# A helical minibinder against FliJ

The target is FliJ from Betaproteobacteria, a helical protein of the flagellar export apparatus. The site combines its N-terminal loop, the start of the following helix and part of a helix near the C-terminus, presenting hydrophobic side chains alongside several arginines.

Target sequence: MPRSFPFQTVLDLSRLRLDEAARALAKLLANEQASSRTLGMLERYRDEYQTRLTEAARNGISPGRWRNFQAFLGQLDGAIAQQRQALDASKRQSADGQKTWLERRGRTRAFDTLSERHRSSEERAEDRREQKRSDELSMNRFHSSRP

Starting binder, 94 residues: MSLAENMEEIANLIDEFVKENKGKLNDKILDFLEKMALLIVEFLEALDKGDKKKAKKIFKEILKEVRKALKKKYKKDPKFKKLIKKIIKKLKKS

Backbone model:
């Protein structure tokens, strides 16, 4: 009778943990993409705002409005700097998630290889026992059929 | 008791520990348990094949992993601490 793989509980756990790492990595990558899109929107908005300011200055902008535009532009630059830091952090988190996923994938693959070796070894042992029984039955039928 | 028999007992301790504590263990403890399980299987396979050089190399790696676990903060989990003490006891009998 084939015996089960002796670390079956740990193997099952490694598969569950690999799935968890894959789901976590997918979420981290989605967060990184969202952060990248946010930065792109802020940078595009800043460029559009700068263009409008340049056109307004050419058309005669009051000193008070000029100061208000410059203050808002400074706020945009601050938001962009903050978002660049957020994107950098999200990239580090994605890289860490990928490292974890790769480590768990390697571990699960190692368990799968060892589990398959164990199954094959047990199957060969069972095949030898069945062949032995079959040989014994053939010898018994041969002797029984003799007058 | 032989080194192979002690390793089989360590394997049973690890598998039972995982069964009893599933869902409650942090990732560093689980990483240690999985790595130990792989090393123990490879050690027993090497002994079964008569490859004493490979078995000795793997045994050294097992000791290295146990020493690492003793130094880690996650060792302070009471159930894990008890498991490590049992593992060390089995290894010293070898």
């Amino acid at each position: 009778m084939p015996r089960s793989f002796p670390f079956q509980t740990v193997l099952d756990l490694s598969r569950l943990r690999l799935d968890e790492a894959a789901r976590a990595l997918a979420k981290l990558l989605a967060n990184e993409q969202a952060s990248s899109r946010t930065l792109g929107m802020l940078e595009r908005y800043r460029d559009e705002y700068q263009t409008r300011l340049t056109e307004a200055a050419r058309n005669g902008i009051s000193p008070g409005r000029w100061r208000n535009f410059q203050a808002f532009l400074g706020q945009l630059d601050g938001a962009i700097a903050q978002q660049r830091q957020a994107l950098d952090a999200s990239k580090r988190q994605s890289a860490d998630g990928q490292k974890t996923w790769l480590e768990r994938r390697g571990r699960t693959r190692a368990f799968d290889t060892l589990s398959e070796r164990h199954r094959s070894s047990e199957e060969r042992a069972e095949d030898r026992r069945e062949q032995k029984r079959s040989d014994e039955l053939s010898m018994n039928r041969f002797h029984s059929s003799r007058p | 008791m032989s080194l192979a028999e002690n390793m089989e007992e360590i394997a049973n301790l690890i598998d039972e520990f995982v069964k009893e504590n599933k869902g409650k263990l942090n990732d560093k403890i689980l990483d240690f348990l999985e790595k130990m399980a792989l090393l123990i299987v490879e050690f027993l396979e090497a002994l079964d094949k008569g490859d004493k050089k490979k078995a000795k190399k793997i045994f050294k790696e097992i000791l290295k992993e146990v020493r690492k676990a003793l130094k880690k903060k996650y060792k302070k989990d009471p159930k894990f601490k008890k498991l490590i003490k049992k593992i060390i006891k089995k290894l010293k009998k070898s």

All structures and outcomes here are predictions, with no affinity measurements behind them. Each mutant is compared with the parent sequence, the best design up to that point, and swaps always refer to the binder.

## The face of helices 1 and 2

Met1Lys/Val18Ala/Ala37Gly is favored by the calculation. Ala18 keeps the contact that valine made with the target's Thr9, while Gly37 only grazes the target's Phe7 and Phe111, against which alanine rested. Position 1 makes no steady contact either way. Binder Lys22 now reaches the target's Leu13, so smaller side chains may let the helices settle differently, though no swap can be credited alone. This becomes the parent sequence.

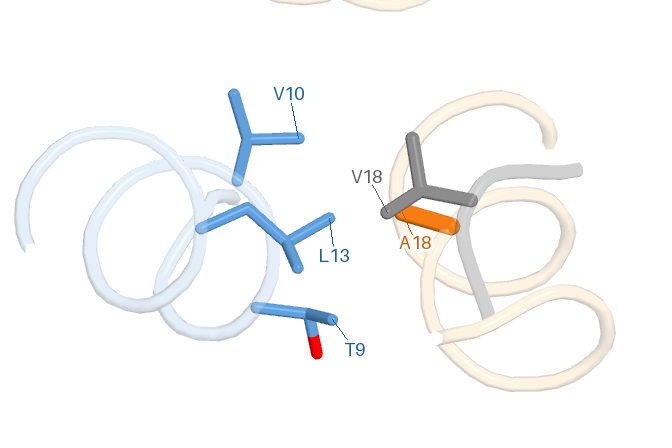
Val18Ala beside the target's Thr9, Val10 and Leu13, with the old side chain gray, the new one orange and target residues blue. In every panel, a dashed line is a polar contact in that particular model; the description keeps to bonds found in a majority of the models.

Ala18Gln/Asp27Trp/Leu33Tyr is strongly disfavored, and no reliable complex emerges. Tryptophan cannot replace Asp27's salt bridges to the target's Arg17 and Arg104, and the other swaps add bulk near its Thr9 and Val10. Either could be responsible.

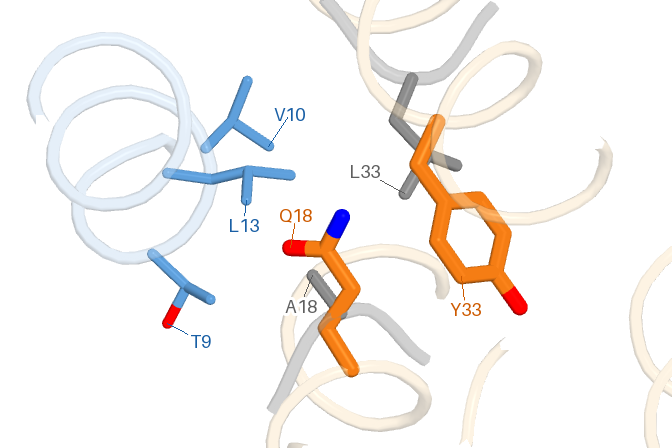
Ala18Gln and Leu33Tyr near the target's Thr9, Val10 and Leu13.

Ala11Met/Asp15Asn/Asp31Phe is predicted to be very deleterious. Met11 adds the target's Pro6 to its contact with Phe7, but Asn15 loses the hydrogen bonds that aspartate made to the target's Thr9 side chain and the backbone of Thr9 and Val10. Phe31 leans on the target's Arg107, giving up salt bridges to it and Arg17. These polar losses probably outweigh the extra packing.

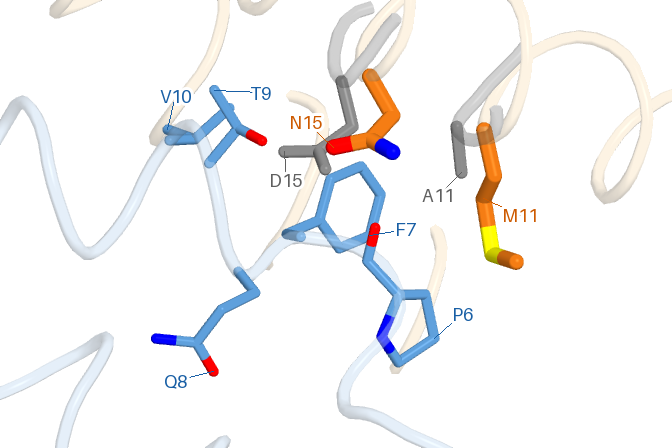
Asp15Asn and Ala11Met with the target's Pro6 through Val10.

## Around the target's Phe7 and Val10

Lys19Pro/Leu33Ile/Val41Ile is expected to hurt badly. Pro19 and Ile33 sit closer to the target's Thr9 and Val10, respectively, and Ile41 extends valine's contacts with the target's Phe7 and Leu114 to Phe5 and Phe111. These gains don't explain the result; proline may destabilize helix 1.

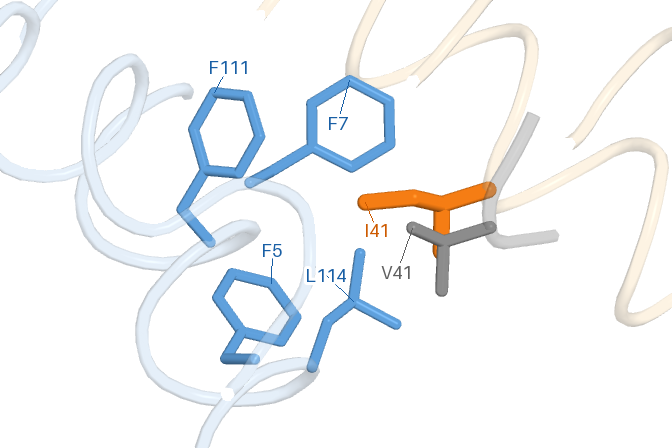
Val41Ile among the target's Phe5, Phe7, Phe111 and Leu114.

The calculation also strongly disfavors Asp31Asn/Leu33His/Val41Ile, which cannot be placed with confidence. Asn31 lacks the charge that paired with the target's Arg17 and Arg107, a plausible cost, although the polar histidine near its Val10 and the larger Ile41 may contribute.

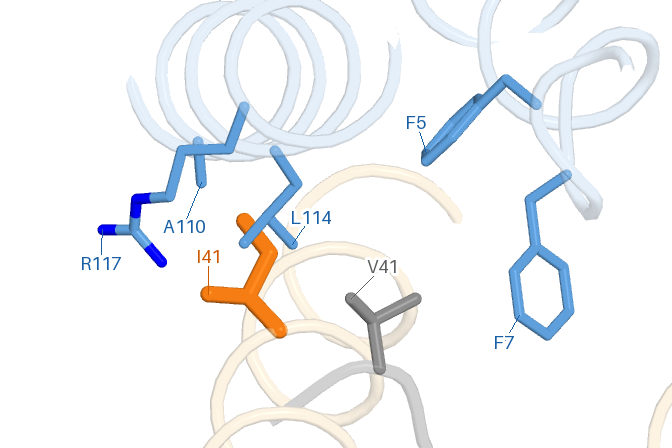
Val41Ile, laid onto the parent's pose, near the target's Phe5, Phe7, Ala110, Leu114 and Arg117.

Ile14Met/Ala18Val/Lys22Asn is predicted to be highly deleterious. Met14 and Val18 still meet the target's Phe7 and Thr9, respectively, but Asn22 lets go of its Leu13. Binder Asp15 loses its hydrogen bond to the target's Val10 backbone, and Asp27 its backbone bond to the target's Arg17, suggesting a shift along the interface.

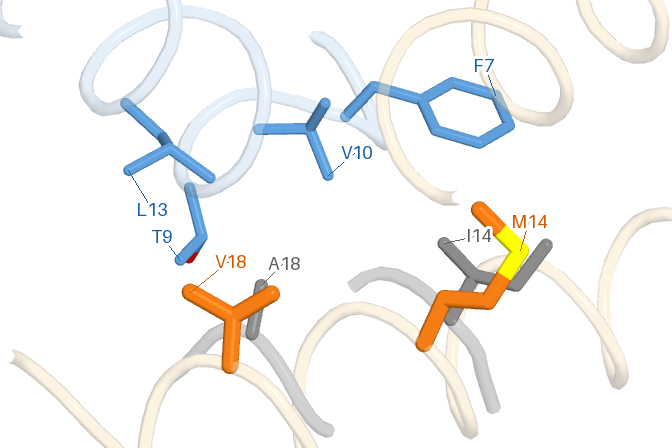
Ala18Val and Ile14Met with the target's Phe7, Thr9, Val10 and Leu13.

Ala11Val/Ala18Gly/Val41Arg is expected to hurt severely, leaving no trustworthy binding geometry. Arginine would bring a long, charged chain to where valine met the target's Phe7 and Leu114. Val11 and Gly18, both less helix-friendly than alanine, could also weaken helix 1.

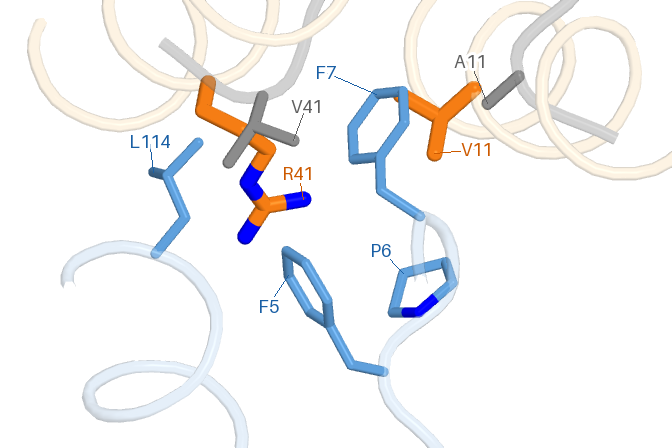
Val41Arg and Ala11Val near the target's Phe5, Pro6, Phe7 and Leu114.

## Facing the target's arginines

Ala18Gly/Glu34Asp/Glu45Ser is heavily disfavored, and its placement is uncertain. In the parent, Glu34 lies along the target's Val10, Ser14 and Phe111 while pairing with Arg17 and Arg107; aspartate may be too short to do both. Ser45 cannot keep the salt bridge to the target's Arg117, and Gly18 has no side chain to offer its Thr9.

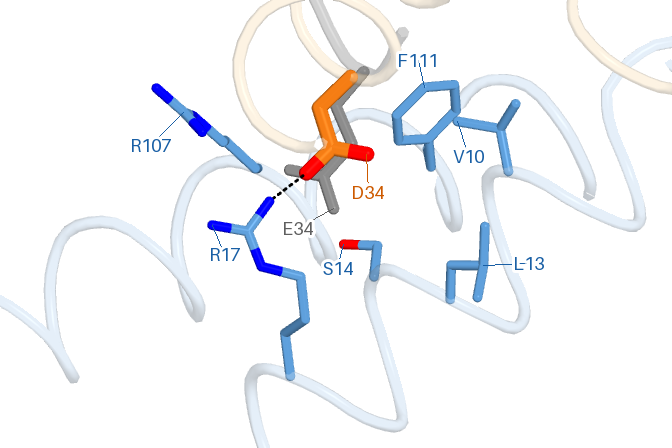
Glu34Asp amid the target's Val10, Leu13, Ser14, Arg17, Arg107 and Phe111.

For Ala18Arg/Lys22Gly/Asp31Asn the prediction is strongly deleterious, again without a dependable complex. Position 31 loses its charge, Gly22 gives up the side chain that touched the target's Leu13, and Arg18 brings bulk and positive charge toward an already basic site. Their effects cannot be separated.

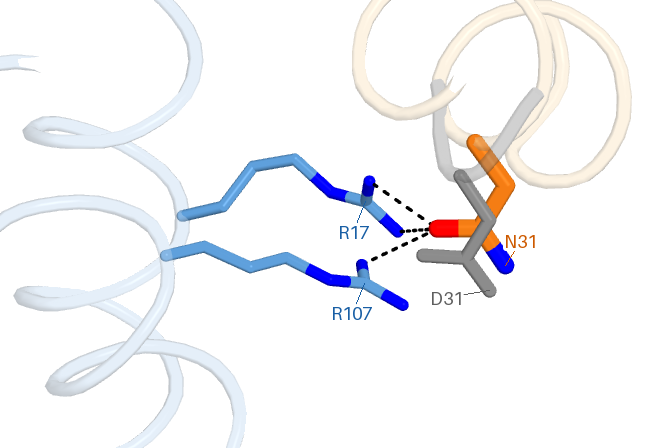
Asp31Asn beside the target's Arg17 and Arg107.

Glu34Arg/Val41Ser/Glu45Asp is expected to hurt greatly. Arg34 hydrogen-bonds to the target's Ser14, but replaces glutamate's salt bridges with a like charge beside Arg107, a likely source of repulsion. Ser41 keeps the target's Leu114 but loses Phe7, and the shorter Asp45 no longer holds the target's Arg117.

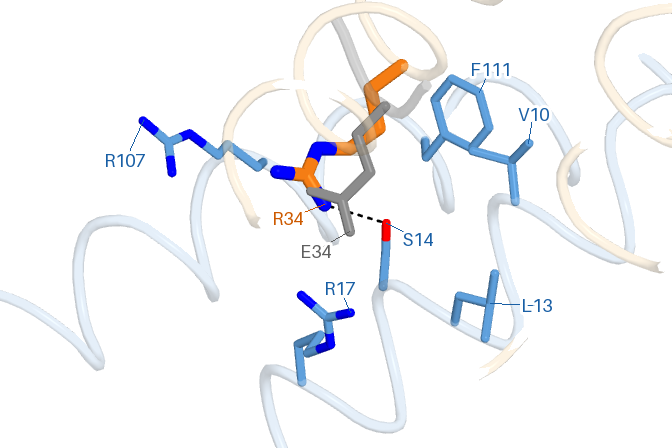
Glu34Arg with the target's Val10, Leu13, Ser14, Arg17, Arg107 and Phe111.

## The target's N-terminal loop and hydrophobic patch

Asp15Tyr/Lys22Tyr/Leu30Asp is strongly disfavored by the calculation, which finds no convincing arrangement. Asp15 accepted hydrogen bonds at the start of the target's helix, a capping role that tyrosine is unlikely to fill. The contacts of Lys22 with the target's Leu13 and of Leu30 with its Arg17 are also at stake.

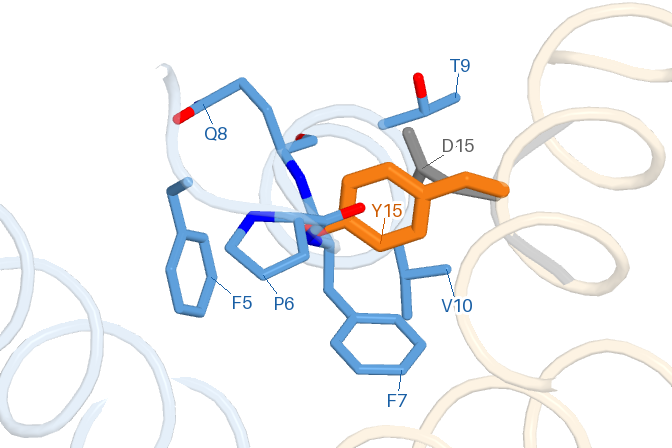
Asp15Tyr, laid onto the parent's pose, beside the target's Phe5 through Val10.

Ala18Val/Gly37Tyr/Leu38Val is predicted to be deleterious. Tyr37 hydrogen-bonds to the target's Pro6 backbone and lies against its Phe7, Val10 and Phe111. Val18 adds the target's Leu13, and Val38 trades its Ala110 for Leu114. However, binder Ala11, Ile14 and Asp15 all lose the target's Phe7, so the new ring may pry that residue away from helix 1.

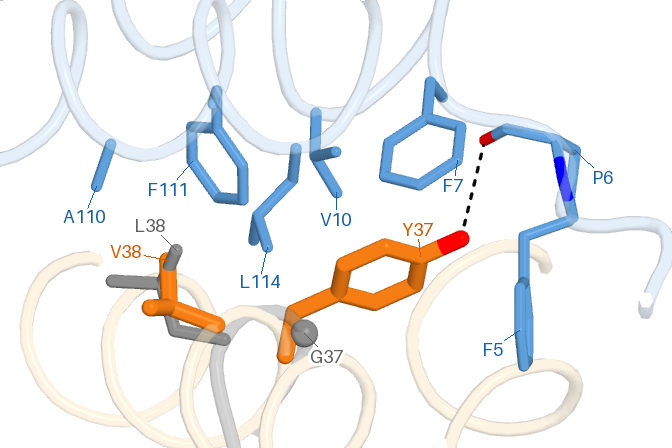
Leu38Val and Gly37Tyr among the target's Phe5, Pro6, Phe7, Val10, Ala110, Phe111 and Leu114.

Asp15Ser/Glu34Trp/Leu38Asp is expected to hurt substantially, and its binding mode is unresolved. It removes the carboxylates at 15 and 34 and puts a charge where leucine covered the target's Ala110 and Phe111. Each looks costly.

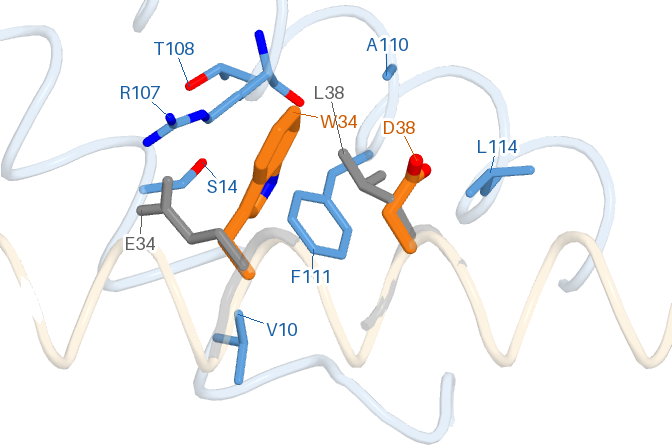
Glu34Trp and Leu38Asp, laid onto the parent's pose, near the target's Val10, Ser14, Arg107, Ala110, Phe111 and Leu114.

Leu38Ile/Ile40Val/Val41Gly is predicted to be beneficial. Ile38 keeps the target's Ala110 and Phe111 and adds Arg107, Val40 retains its Phe7, and Gly41 merely brushes its Phe7 and Leu114. Binder Glu45 now rests against that leucine, hinting that less bulk lets helix 2 approach more closely. The gain comes despite binder Ile14 losing the target's Phe7 and Lys49 nearing its Arg117. All three swaps pass into the new parent sequence.

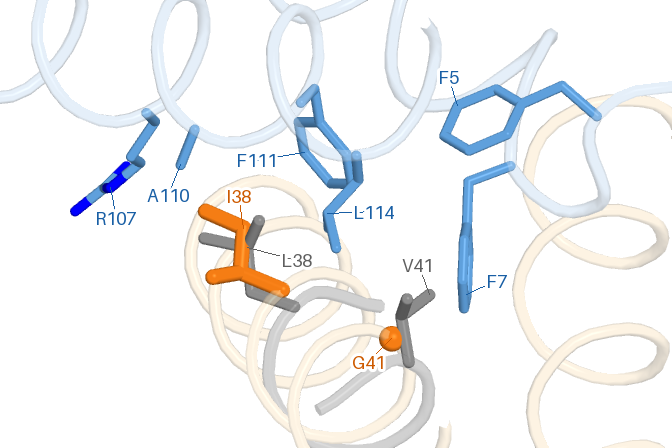
Leu38Ile and Val41Gly with the target's Phe5, Phe7, Arg107, Ala110, Phe111 and Leu114.

## Along helix 2

Asp27Asn/Lys35Arg/Glu42Gln is predicted to be neutral, so the parent stays. Asn27 gives up salt bridges to the target's Arg17 and Arg104 but hydrogen-bonds to Arg17, suggesting that charge is dispensable here. Position 35 remains a like charge near the target's Arg107, and position 42 still only skims its Leu114.

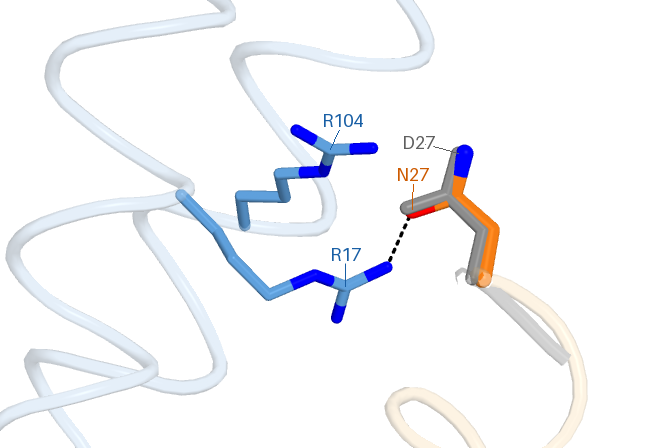
Asp27Asn beside the target's Arg17 and Arg104.

The calculation strongly disfavors Ala18Leu/Leu30Gly/Leu33Asn. Leu18 spreads from the target's Thr9 onto Val10 and Leu13, while binder Asp15 loses the target's Pro6, Phe7 and the hydrogen bond to Val10, perhaps levered away. Gly30 trades side-chain packing against the target's Arg17 for a backbone hydrogen bond, and Asn33 stays marginal. Removing these leucines may also loosen the binder's fold.

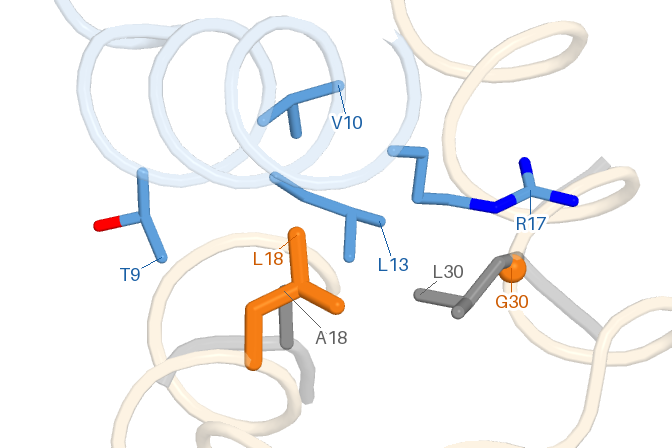
Ala18Leu and Leu30Gly with the target's Thr9, Val10, Leu13 and Arg17.

Asp31His/Glu42Ser/Glu45Asp is expected to hurt considerably. His31 touches and hydrogen-bonds to the target's Arg107, but the salt bridges to it and Arg17 are gone. Asp45 still pairs with the target's Arg117 while losing Leu114, and Ser42 remains peripheral. The lost charge at 31 is the likeliest cause, though it is never tested alone.

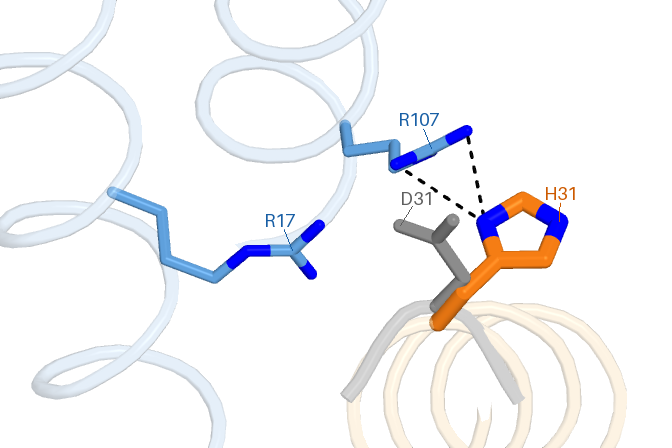
Asp31His next to the target's Arg17 and Arg107.

Asp27Ser/Gly41Ala/Glu45Tyr is disfavored. Ser27 hydrogen-bonds to the target's Arg17 without aspartate's salt bridges, and Ala41 restores contact with its Phe7 and Leu114. Tyr45 lies against the target's Arg117, whose salt bridge passes to binder Glu42. With so much compensated, the contacts do not single out a cause.

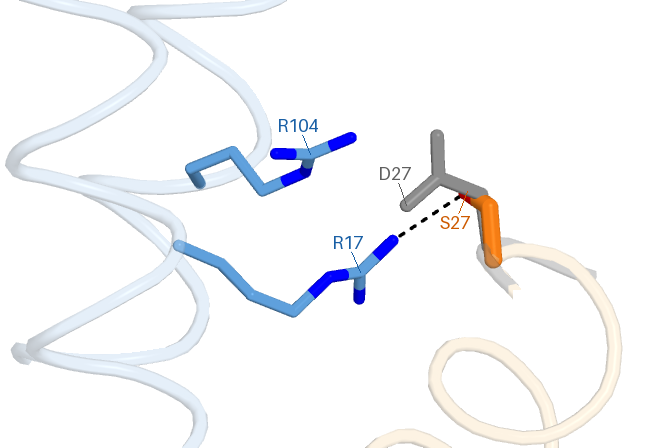
Asp27Ser beside the target's Arg17 and Arg104.

## What FliJ wants from a binder

The best design combines Met1Lys/Val18Ala/Ala37Gly with Leu38Ile/Ile40Val/Val41Gly. It is strongly favored over the start, and its interface is predicted with confidence.

Final sequence: KSLAENMEEIANLIDEFAKENKGKLNDKILDFLEKMGILVGEFLEALDKGDKKKAKKIFKEILKEVRKALKKKYKKDPKFKKLIKKIIKKLKKS

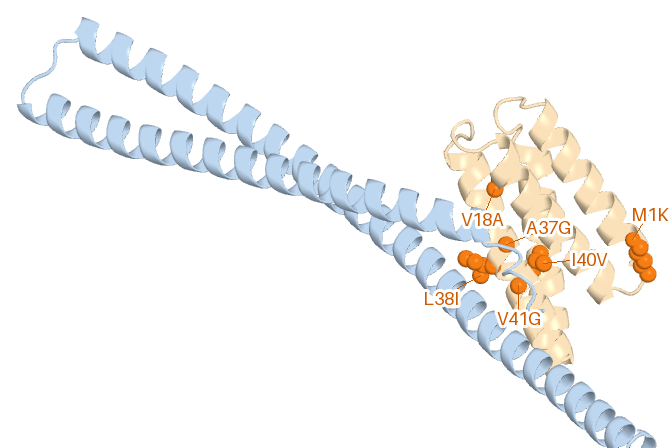
The final complex, with the target pale blue, the binder pale orange and side chains that differ from the start as orange spheres.

Because swaps always came in groups, the preferences at single positions are inferences. The predictions favor well-placed carboxylates: Asp15 capping the target's helix at Thr9 and Val10, Asp31 and Glu34 pairing with its Arg17 and Arg107, and Glu45 reaching its Arg117. Binder position 27 appears more forgiving, tolerating a neutral hydrogen-bonding amide.

Between these anchors, the predictions favor modest hydrophobic side chains: Ala11 and Val40 at the target's Phe7, Ala18 at its Thr9, Leu30 along its Arg17, and Ile38 over its Ala110 and Phe111. Glycines at binder positions 37 and 41 seem to leave room for the target's own large hydrophobic residues.

The calculations argue against neutralizing or reversing the anchoring charges, burying a charge in the hydrophobic patch, putting proline in helix 1, or adding bulk at 18, 37 and 41, where extra contacts repeatedly accompany weaker predicted binding.